# Reworking a three-helix binder against ComGF

The target is competence protein ComGF from *Enterococcus canis*.

Target sequence: MAASLLFISGFVKQIPTIRQQLDGNRQQEWHAFLHQLDHETSGWEYALNSSAILMFKKGSSILKIERYGDVIRKRVNNLGHQPLLTKVYNSKFSLQGSAIKIWVQFESGEEYETWWFPHEKATR

Starting binder sequence: DEEEDEDEVRKEIINIIKIAIDSVKRNVRYRIRNKKKNGKKEADEDSKKHKKMFRRLKKYEPLFEKADDEDEFDKSILEVIDIMSEAQ

Here is the predicted structure of the unmutated complex.
């Protein structure tokens, strides 16, 4: 009887920790975003970025990965609304050399950043 | 405030493009100056080629600020990027 009560009490105390680990601290959403970003921009040529927009071209078409409210979304020719990342509190795209530093702060307060490489042109 | 957000983003993009245009102009001028050290004839030909490019860039600079239509703005950006890619 006493061992069962101690086990139940220990299990209840572990639930928040297990939930924290399973939630992945927004890390799963971050990795999914980066994978989706690679996929959606595949075949597009990087054009430029601002702090809020990554801009790509393919022929006469334009693809934007942009901050809009609490999401980062994809649009093509300024049409559509395809959220790639949600619960975004703040974000910034910064070009540094041939890479773009992507920084995101979620509404949870968690921050993630990576160096992301758009399609490289053979310029050498 | 959606309009305000678009205005701030547009202003930032215009500034980035102007900085990029200036950078391309400096790189071309430096390259032509270096060619003059090695031969004036080759430098003169390169200078003539790039005068046409700079004239095209000058045409698009005011279009960014005057574009009311987001598609027109974006197309102007594409043209400037294509012209700058030709210079590099």
């Amino acid at each position: 009887m006493a061992a069962s009560l101690l086990f139940i009490s220990g299990f209840v105390k572990q639930i928040p920790t297990i939930r924290q680990q399973l939630d992945g601290n927004r890390q799963q959403e971050w990795h999914a975003f980066l994978h989706q970003l690679d996929h959606e921009t595949s075949g597009w040529e990087y054009a430029l970025n601002s702090s809020a927009i990554l801009m790509f071209k393919k022929g006469s078409s334009i693809l934007k990965i942009e901050r809009y409210g609490d999401v980062i979304r994809k649009r093509v020719n300024n049409l559509g609304h395809q959220p790639l990342l949600t619960k975004v509190y703040n974000s910034k795209f910064s070009l540094q050399g041939s890479a773009i530093k992507i920084w995101v702060q979620f509404e949870s307060g968690e921050e993630y950043e990576t160096w992301w490489f758009p399609h490289e042109k053979a310029t050498r | 405030d959606e309009e305000e957000d678009e205005d701030e983003v547009r202003k930032e993009i215009i500034n980035i493009i102007k900085i990029a245009i200036d950078s391309v102009k400096r790189n071309v001028r430096y390259r032509i100056r270096n060619k003059k050290k090695n031969g004036k004839k080759e430098a003169d030909e390169d200078s003539k080629k790039h005068k046409k490019m700079f004239r095209r860039l000058k045409k698009y600079e005011p279009l960014f600020e005057k574009a009311d239509d987001e598609d027109e703005f974006d197309k102007s950006i594409l043209e400037v990027i294509d012209i700058m890619s030709e210079a590099q």

Every structure and every verdict on binding below is computed, read from modelled complexes and the scores of their interfaces; none of it is measured.

## 1. S23R

This mutant carries one edit, S23R, in helix 1 of the binder. In the parent, here the starting design, S23 has no steady contact with the target. Assuming the binder acquires S23R, the complex with the target is predicted to be more stable, so the mutant becomes the new parent. R23 doesn't settle on a target residue either, so the contacts don't explain the gain. A long, positively charged side chain has simply replaced a short polar one.

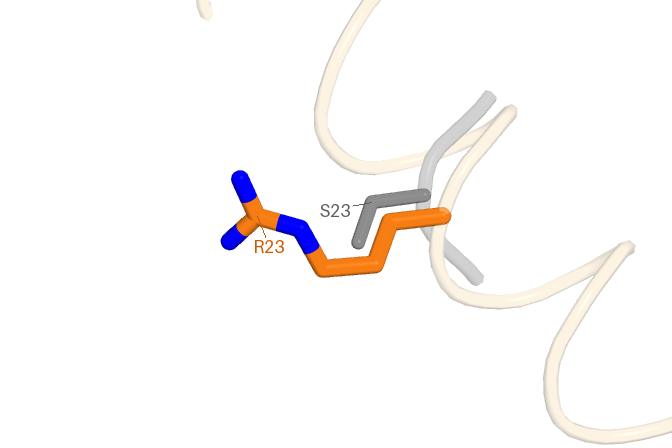
Close-up of S23R, with the old side chain gray and the new one orange; no target residue is close enough to be drawn. Here and below, any dashes link polar atoms that lie close in one sampled model; the text counts only contacts that most of the models share.

## 2. E70K and D74A

Both edits fall in helix 3. In the parent, E70 forms a salt bridge with target K64 and packs against N78. D74 also pairs with K64, hydrogen-bonds to N78 and rests on M55 and I62. The E70K, D74A variant shows much poorer predicted binding, and the parent stays. The model no longer places the binder with any confidence. Together the edits remove both acidic partners of K64 and add a positive charge beside it, which probably repels, though the pair can't be separated here.

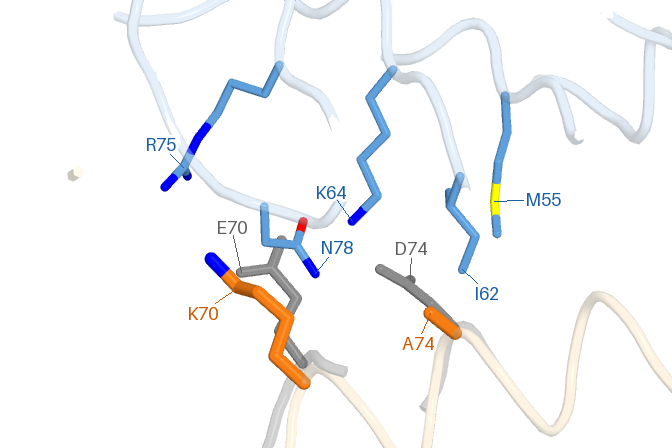
Close-up of E70K and D74A, laid onto the earlier design's pose, with target residues M55, I62, K64, R75 and N78.

## 3. D74P and K75F

This mutant changes two neighbors in helix 3. D74 makes the contacts just described, while K75 only grazes target I62. The D74P, K75F variant of the binder is predicted to engage the target far less strongly than the running best does, so the parent is kept. Again no reliable placement emerges. Proline can't pair with K64 and tends to disrupt a helix, so D74P is a plausible culprit, but K75F came with it and may share the blame.

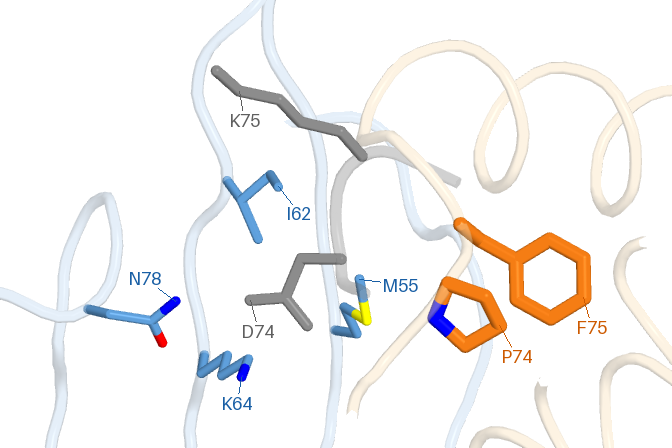
Close-up of D74P and K75F, laid onto the earlier design's pose, with target residues M55, I62, K64 and N78.

## 4. E12G and L78K

Here one edit lies in helix 1 and one in helix 3. E12 packs on target S50 and S51 and hydrogen-bonds to S51, both to its backbone and to its side chain. L78 packs on K57 and I62. Predicted binding of this binder to the target, given E12G and L78K, drops sharply, and the parent stands. The modelled pose is lost. Glycine has no side chain to reach the serines, and a lysine at 78 would bring positive charge toward K57; either could hurt, and the mutant doesn't say which does.

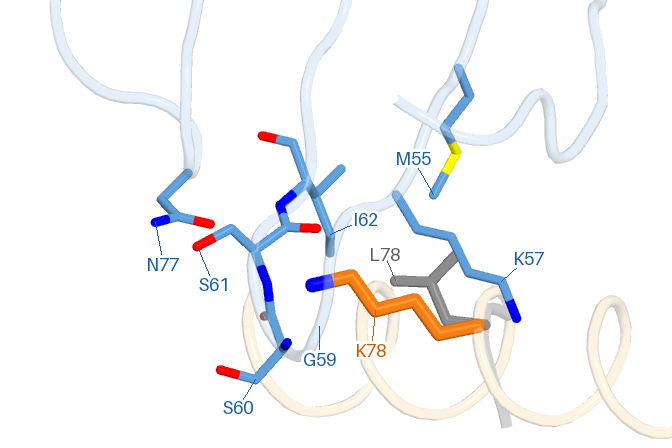
Close-up of L78K, laid onto the earlier design's pose, with target residues M55, K57, G59, S60, S61, I62 and N77.

## 5. V9T and I16N

Both edits replace greasy residues in helix 1 with polar ones. V9 packs on target I53, and I16 on S50. Assuming the binder acquires V9T and I16N, the complex is expected to be more stable, and the mutant becomes the parent. T9 still packs on I53, while the side chain of N16 now hydrogen-bonds to the backbone of N49. Elsewhere, L78 gains S60, I81 gains K57 and M84 gains T123, while E12 loses its packing on S51 and D74 its packing on M55. The new polar contact fits the gain, though the edits weren't tested apart.

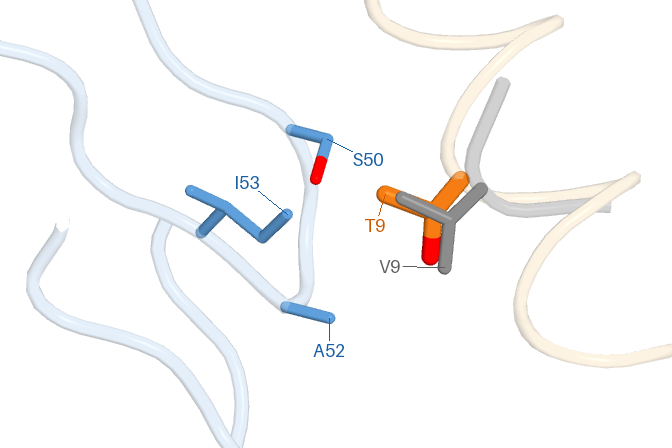
Close-up of V9T, with target residues S50, A52 and I53.

## 6. I77F and S85A

Both edits are in helix 3. I77 packs on target M55, and the side chain of S85 hydrogen-bonds to the backbone of A122. The I77F, S85A variant shows better predicted binding and is carried forward as the parent. F77 now covers A47, L48, M55 and I62, whereas A85 only brushes A122 and T123. A larger, aromatic side chain on a greasy patch probably outweighs the lost hydrogen bond, although the two edits arrived together.

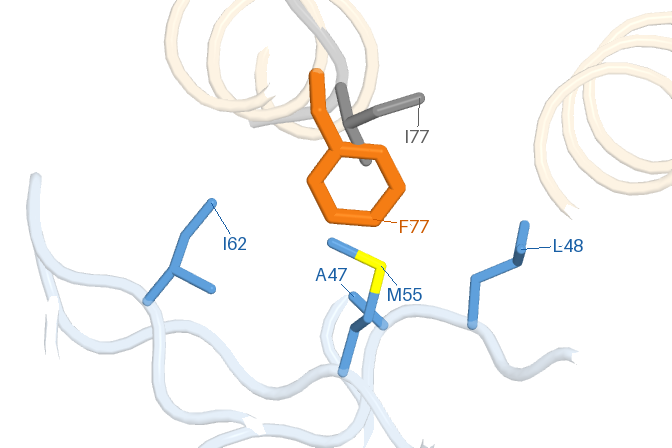
Close-up of I77F, with target residues A47, L48, M55 and I62.

## 7. N16V, D74F and A85H

This mutant has one edit in helix 1 and two in helix 3. N16 packs on target L48 and hydrogen-bonds to the backbone of N49. D74 packs on I62, pairs with K64 and hydrogen-bonds to N78. A85 makes only glancing contact with A122 and T123. The N16V, D74F, A85H variant is predicted to engage the target far less strongly than the running best does, so the parent remains. The model finds no dependable placement. Valine can't make N16's hydrogen bond and phenylalanine can't pair with K64, but three edits at once leave the cause open.

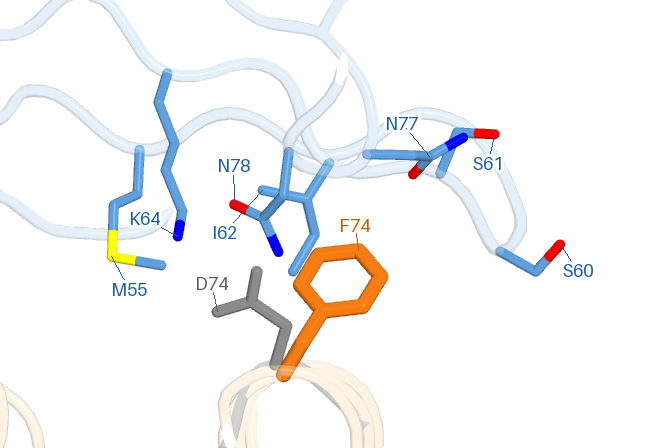
Close-up of D74F, laid onto the earlier design's pose, with target residues M55, S60, S61, I62, K64, N77 and N78.

## 8. D74F

Now D74F stands alone, in helix 3. The parent's D74 holds the same three partners: I62, K64 and N78. Predicted binding of this binder to the target, given D74F, drops sharply, and the parent is unchanged. The pose again becomes unreliable. With a single edit the inference is firmer: an uncharged aromatic ring gives up the salt bridge to K64, and being greasy doesn't make up for it.

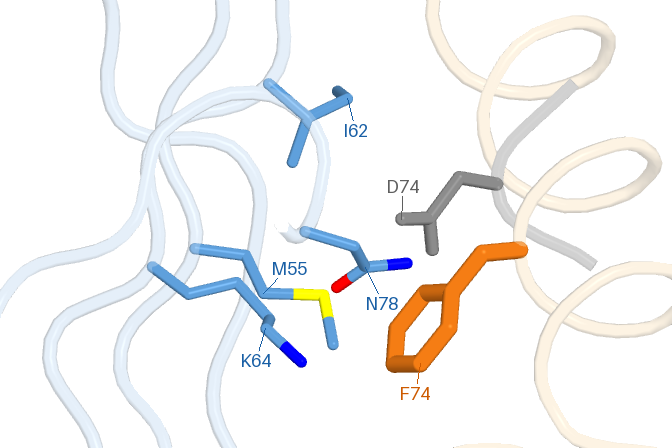
Close-up of D74F, with target residues M55, I62, K64 and N78.

## 9. R23K, F77Y and A85D

One edit is in helix 1 and two are in helix 3. R23 lightly touches target R124, F77 covers A47, L48, M55 and I62, and A85 skims A122 and T123. Assuming the binder acquires R23K, F77Y and A85D, the complex is predicted to be much less stable, so the parent stays. Yet K23 packs on R124 and hydrogen-bonds to its backbone, D85 forms a salt bridge with R124, and Y77 keeps all of F77's neighbors. Elsewhere, D82 loses its salt bridge with K57 and I81 its packing on A47. Those losses may contribute, but the contacts don't fully account for so large a fall.

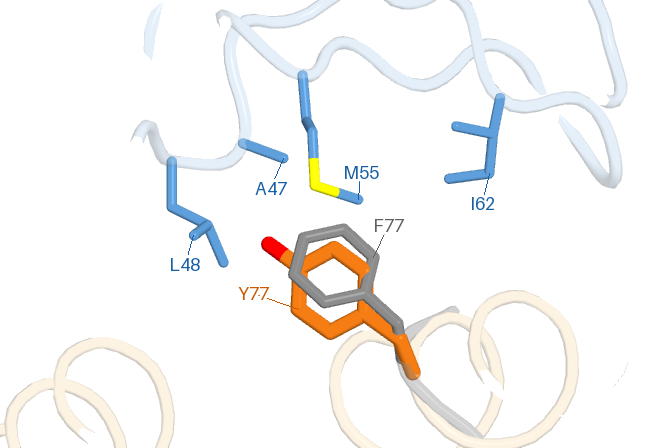
Close-up of F77Y, with target residues A47, L48, M55 and I62.

## 10. I13L, R23L and M84N

The first two edits lie in helix 1, the third in helix 3. I13 packs on target M55, R23 lightly touches R124, and M84 does the same to T123. The I13L, R23L, M84N variant shows much poorer predicted binding, and the parent holds. No trustworthy pose remains from which to read new contacts. The mutant swaps a charged residue for a greasy one and a greasy one for a polar one, but nothing isolates the damage.

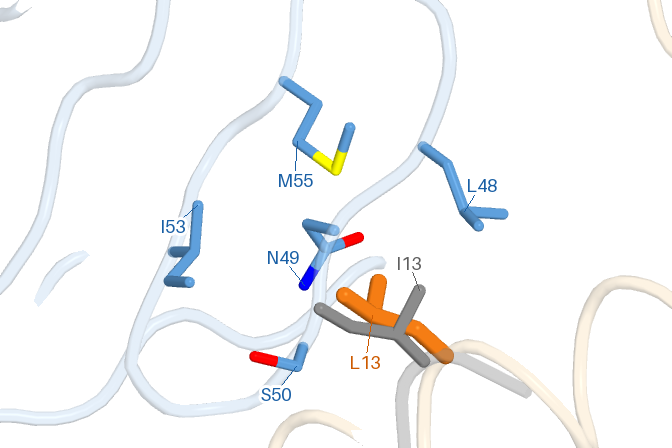
Close-up of I13L, with target residues L48, N49, S50, I53 and M55.

## 11. I13V, I81M and M84Q

I13V is in helix 1; I81M and M84Q are in helix 3. I13 packs on target M55, I81 on A47 and K57, and M84 just reaches T123. The I13V, I81M, M84Q variant is predicted to engage the target far less strongly than the running best does, and the parent is retained. The placement is uncertain once more. All three edits alter side chains that face the target, and this mutant alone can't tell them apart.

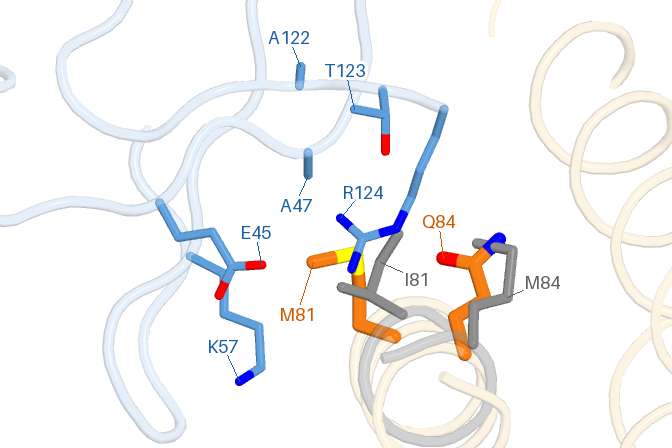
Close-up of I81M and M84Q, with target residues E45, A47, K57, A122, T123 and R124.

## 12. I17T and D44E

I17T is in helix 1 and D44E in helix 2. I17 packs on target L48, while D44 has no steady target contact. Predicted binding of this binder to the target, given I17T and D44E, drops, and the parent stays. T17 scarcely meets L48, and E44 touches nothing on the target, although Q88 picks up packing on T123. The weaker contact with L48 suits a smaller, more polar side chain and is the likelier cause.

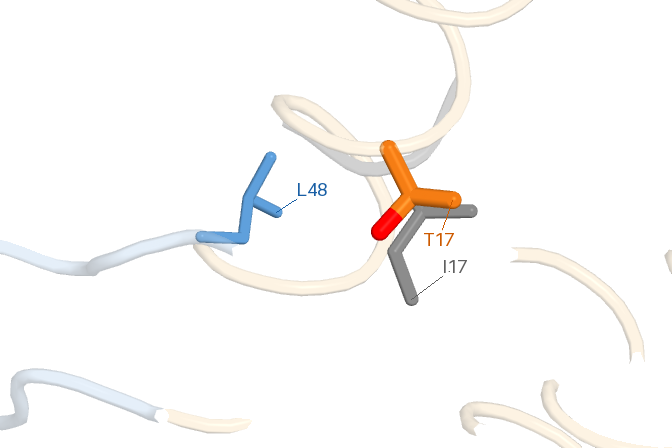
Close-up of I17T, with target residue L48.

## 13. D69N

D69 sits in a loop of the binder, without a steady partner on the target. Assuming the binder acquires D69N, the complex is predicted to be about as stable as before, and the parent is kept. N69 finds no steady partner either. Removing a negative charge here seems to matter little, as one would expect of a residue away from the contact surface.

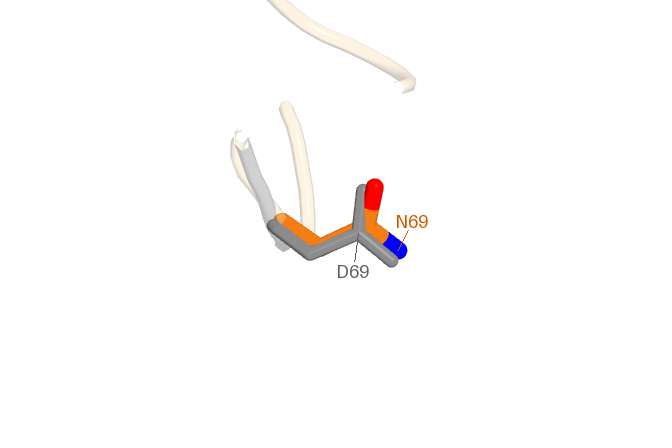
Close-up of D69N; no target residue is close enough to be drawn.

## 14. I13V, N27E and E61I

Two edits are in helix 1 and E61I is in helix 2. I13 packs on target M55; N27 and E61 have no steady target contact. The I13V, N27E, E61I variant shows better predicted binding and becomes the parent. V13 still packs on M55, E27 comes just within reach of R124, and Q88 gains packing on T123. Negative E27 near positive R124 may help, but the credit can't be divided. I13V is at least tolerated in this company.

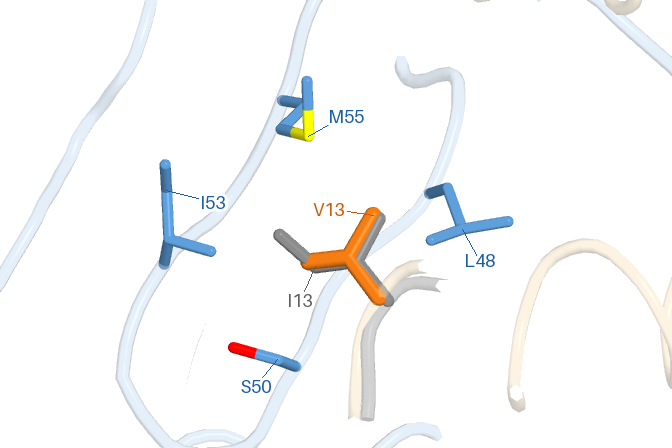
Close-up of I13V, with target residues L48, S50, I53 and M55.

## 15. I14T

I14, in helix 1, makes no steady contact with the target. The I14T variant is predicted to engage the target far less strongly than the running best does, so the parent stays. T14 has no target contact either, so the interface offers no explanation. One possibility is that I14 helps hold the binder's own helices together, a job a polar threonine would do less well.

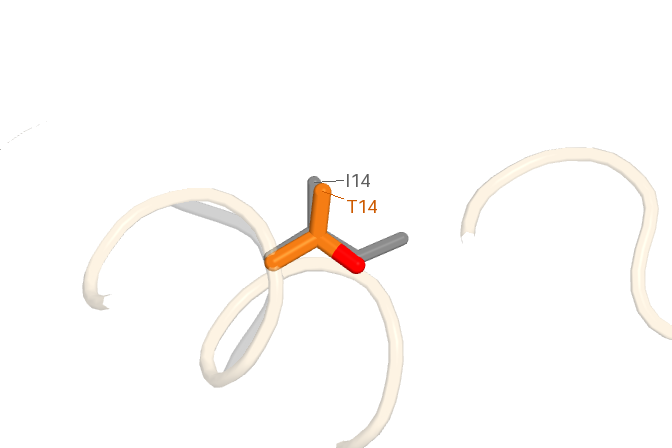
Close-up of I14T; no target residue is close enough to be drawn.

## 16. E2H and I17T

Both edits are in helix 1. E2 packs on target Y68, and I17 on L48. Predicted binding of this binder to the target, given E2H and I17T, drops, and the parent is kept. H2 shifts to a faint contact with G69, and T17 again has only a loose hold on L48. Both contacts weaken, so this mutant by itself doesn't assign the loss.

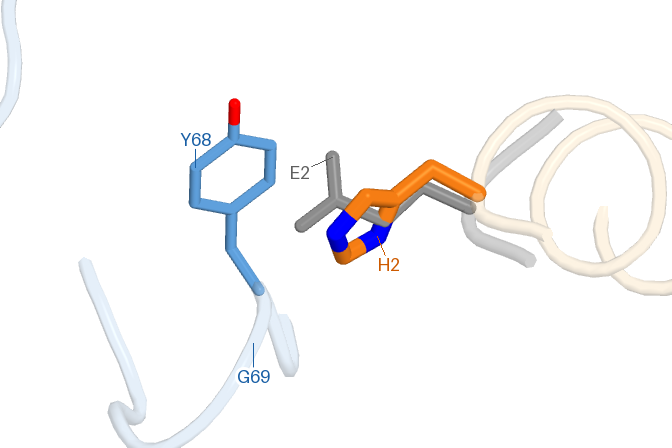
Close-up of E2H, with target residues Y68 and G69.

## 17. D1S, E2H and A20L

D1 lies in the loop before helix 1, which holds the other two positions. D1 has no steady target contact, E2 packs on Y68, and A20 grazes L48. Assuming the binder acquires D1S, E2H and A20L, the complex is expected to be about as stable as before, and the parent stays. H2 only skims G69, while L20 now packs on L48. Extra greasy contact from L20 may offset what E2 gave up.

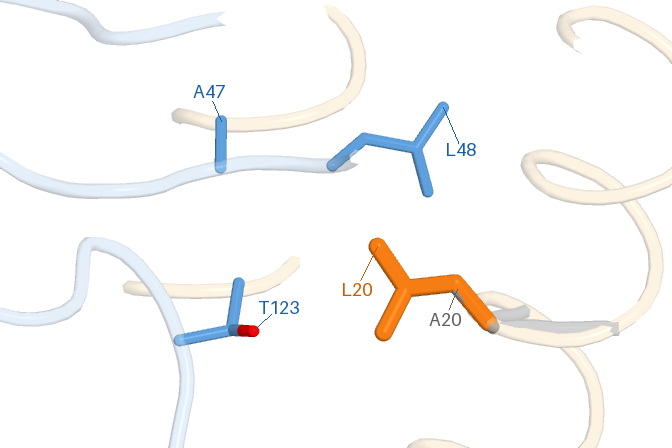
Close-up of A20L, with target residues A47, L48 and T123.

## 18. E2H and L63D

E2H is in helix 1 and L63D in helix 2. E2 packs on Y68; L63 has no steady target contact. The E2H, L63D variant shows essentially unchanged predicted binding, and the parent is retained. H2 has the same faint touch on G69, and D63 meets nothing on the target. The contact between E2 and Y68 therefore looks dispensable, unless L63D quietly compensates.

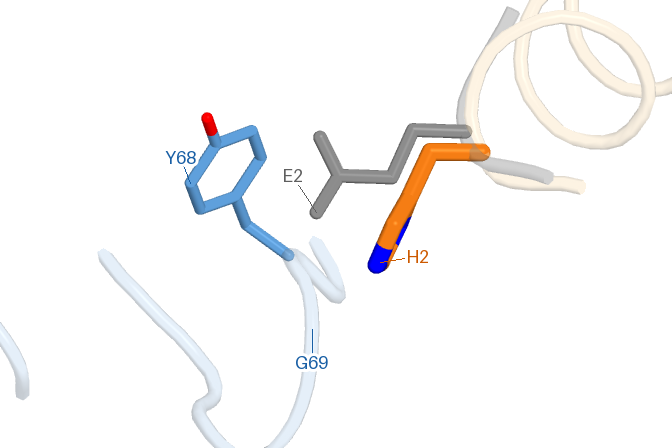
Close-up of E2H, with target residues Y68 and G69.

## The best design

The overall best is the mutant from section 14. It carries S23R, V9T, I16N, I77F, S85A, I13V, N27E and E61I, and is predicted to bind far better than the starting design.

Final binder sequence: DEEEDEDETRKEVINNIKIAIDRVKREVRYRIRNKKKNGKKEADEDSKKHKKMFRRLKKYIPLFEKADDEDEFDKSFLEVIDIMAEAQ

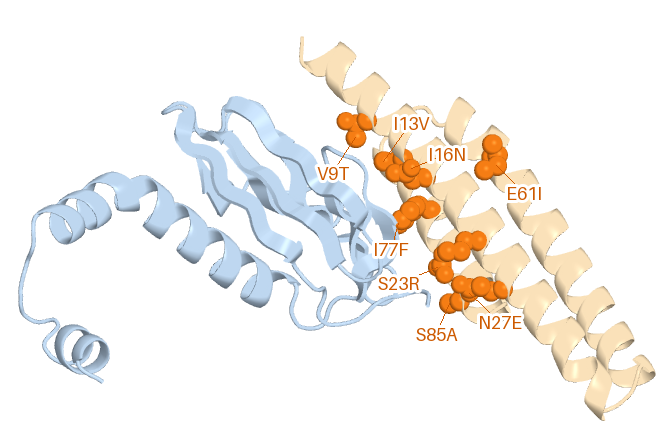
The whole final complex, with the target pale blue, the binder pale orange and the side chains that differ from the start shown as orange spheres.

## What ComGF wants from a binder

The predictions favor two helices, 1 and 3, that set greasy side chains on the target's apolar patch and place polar or charged ones around it.

Position 77 meets A47, L48, M55 and I62, and a large aromatic phenylalanine appears to suit it. Tyrosine kept those contacts but came in a much weaker mutant with two other edits, so it remains doubtful. Position 17 should stay greasy against L48: I17T was in two weaker mutants, and its partner in one, E2H, was tolerated in two others. At 13, valine works in the best design, although it also appeared in a failed combination. Leucine at 78 and isoleucine at 81 are best left alone, since the mutants that changed them fared badly, if never through those edits alone.

Position 74 gives the clearest lesson. Aspartate pairs with K64 and hydrogen-bonds to N78; phenylalanine alone was heavily penalized, and alanine and proline failed in combinations. Acidic residues also suit 70, near K64, and 82, facing K57. Avoid bringing positive charge toward these lysines.

On helix 1, glutamate at 12 serves S50 and S51, and asparagine at 16 reaches the backbone of N49. Threonine at 9 keeps its hold on I53. Near R124, arginine at 23 is favored.

Finally, a position that doesn't touch the target isn't automatically free to change: D69N cost little, but I14T cost a great deal.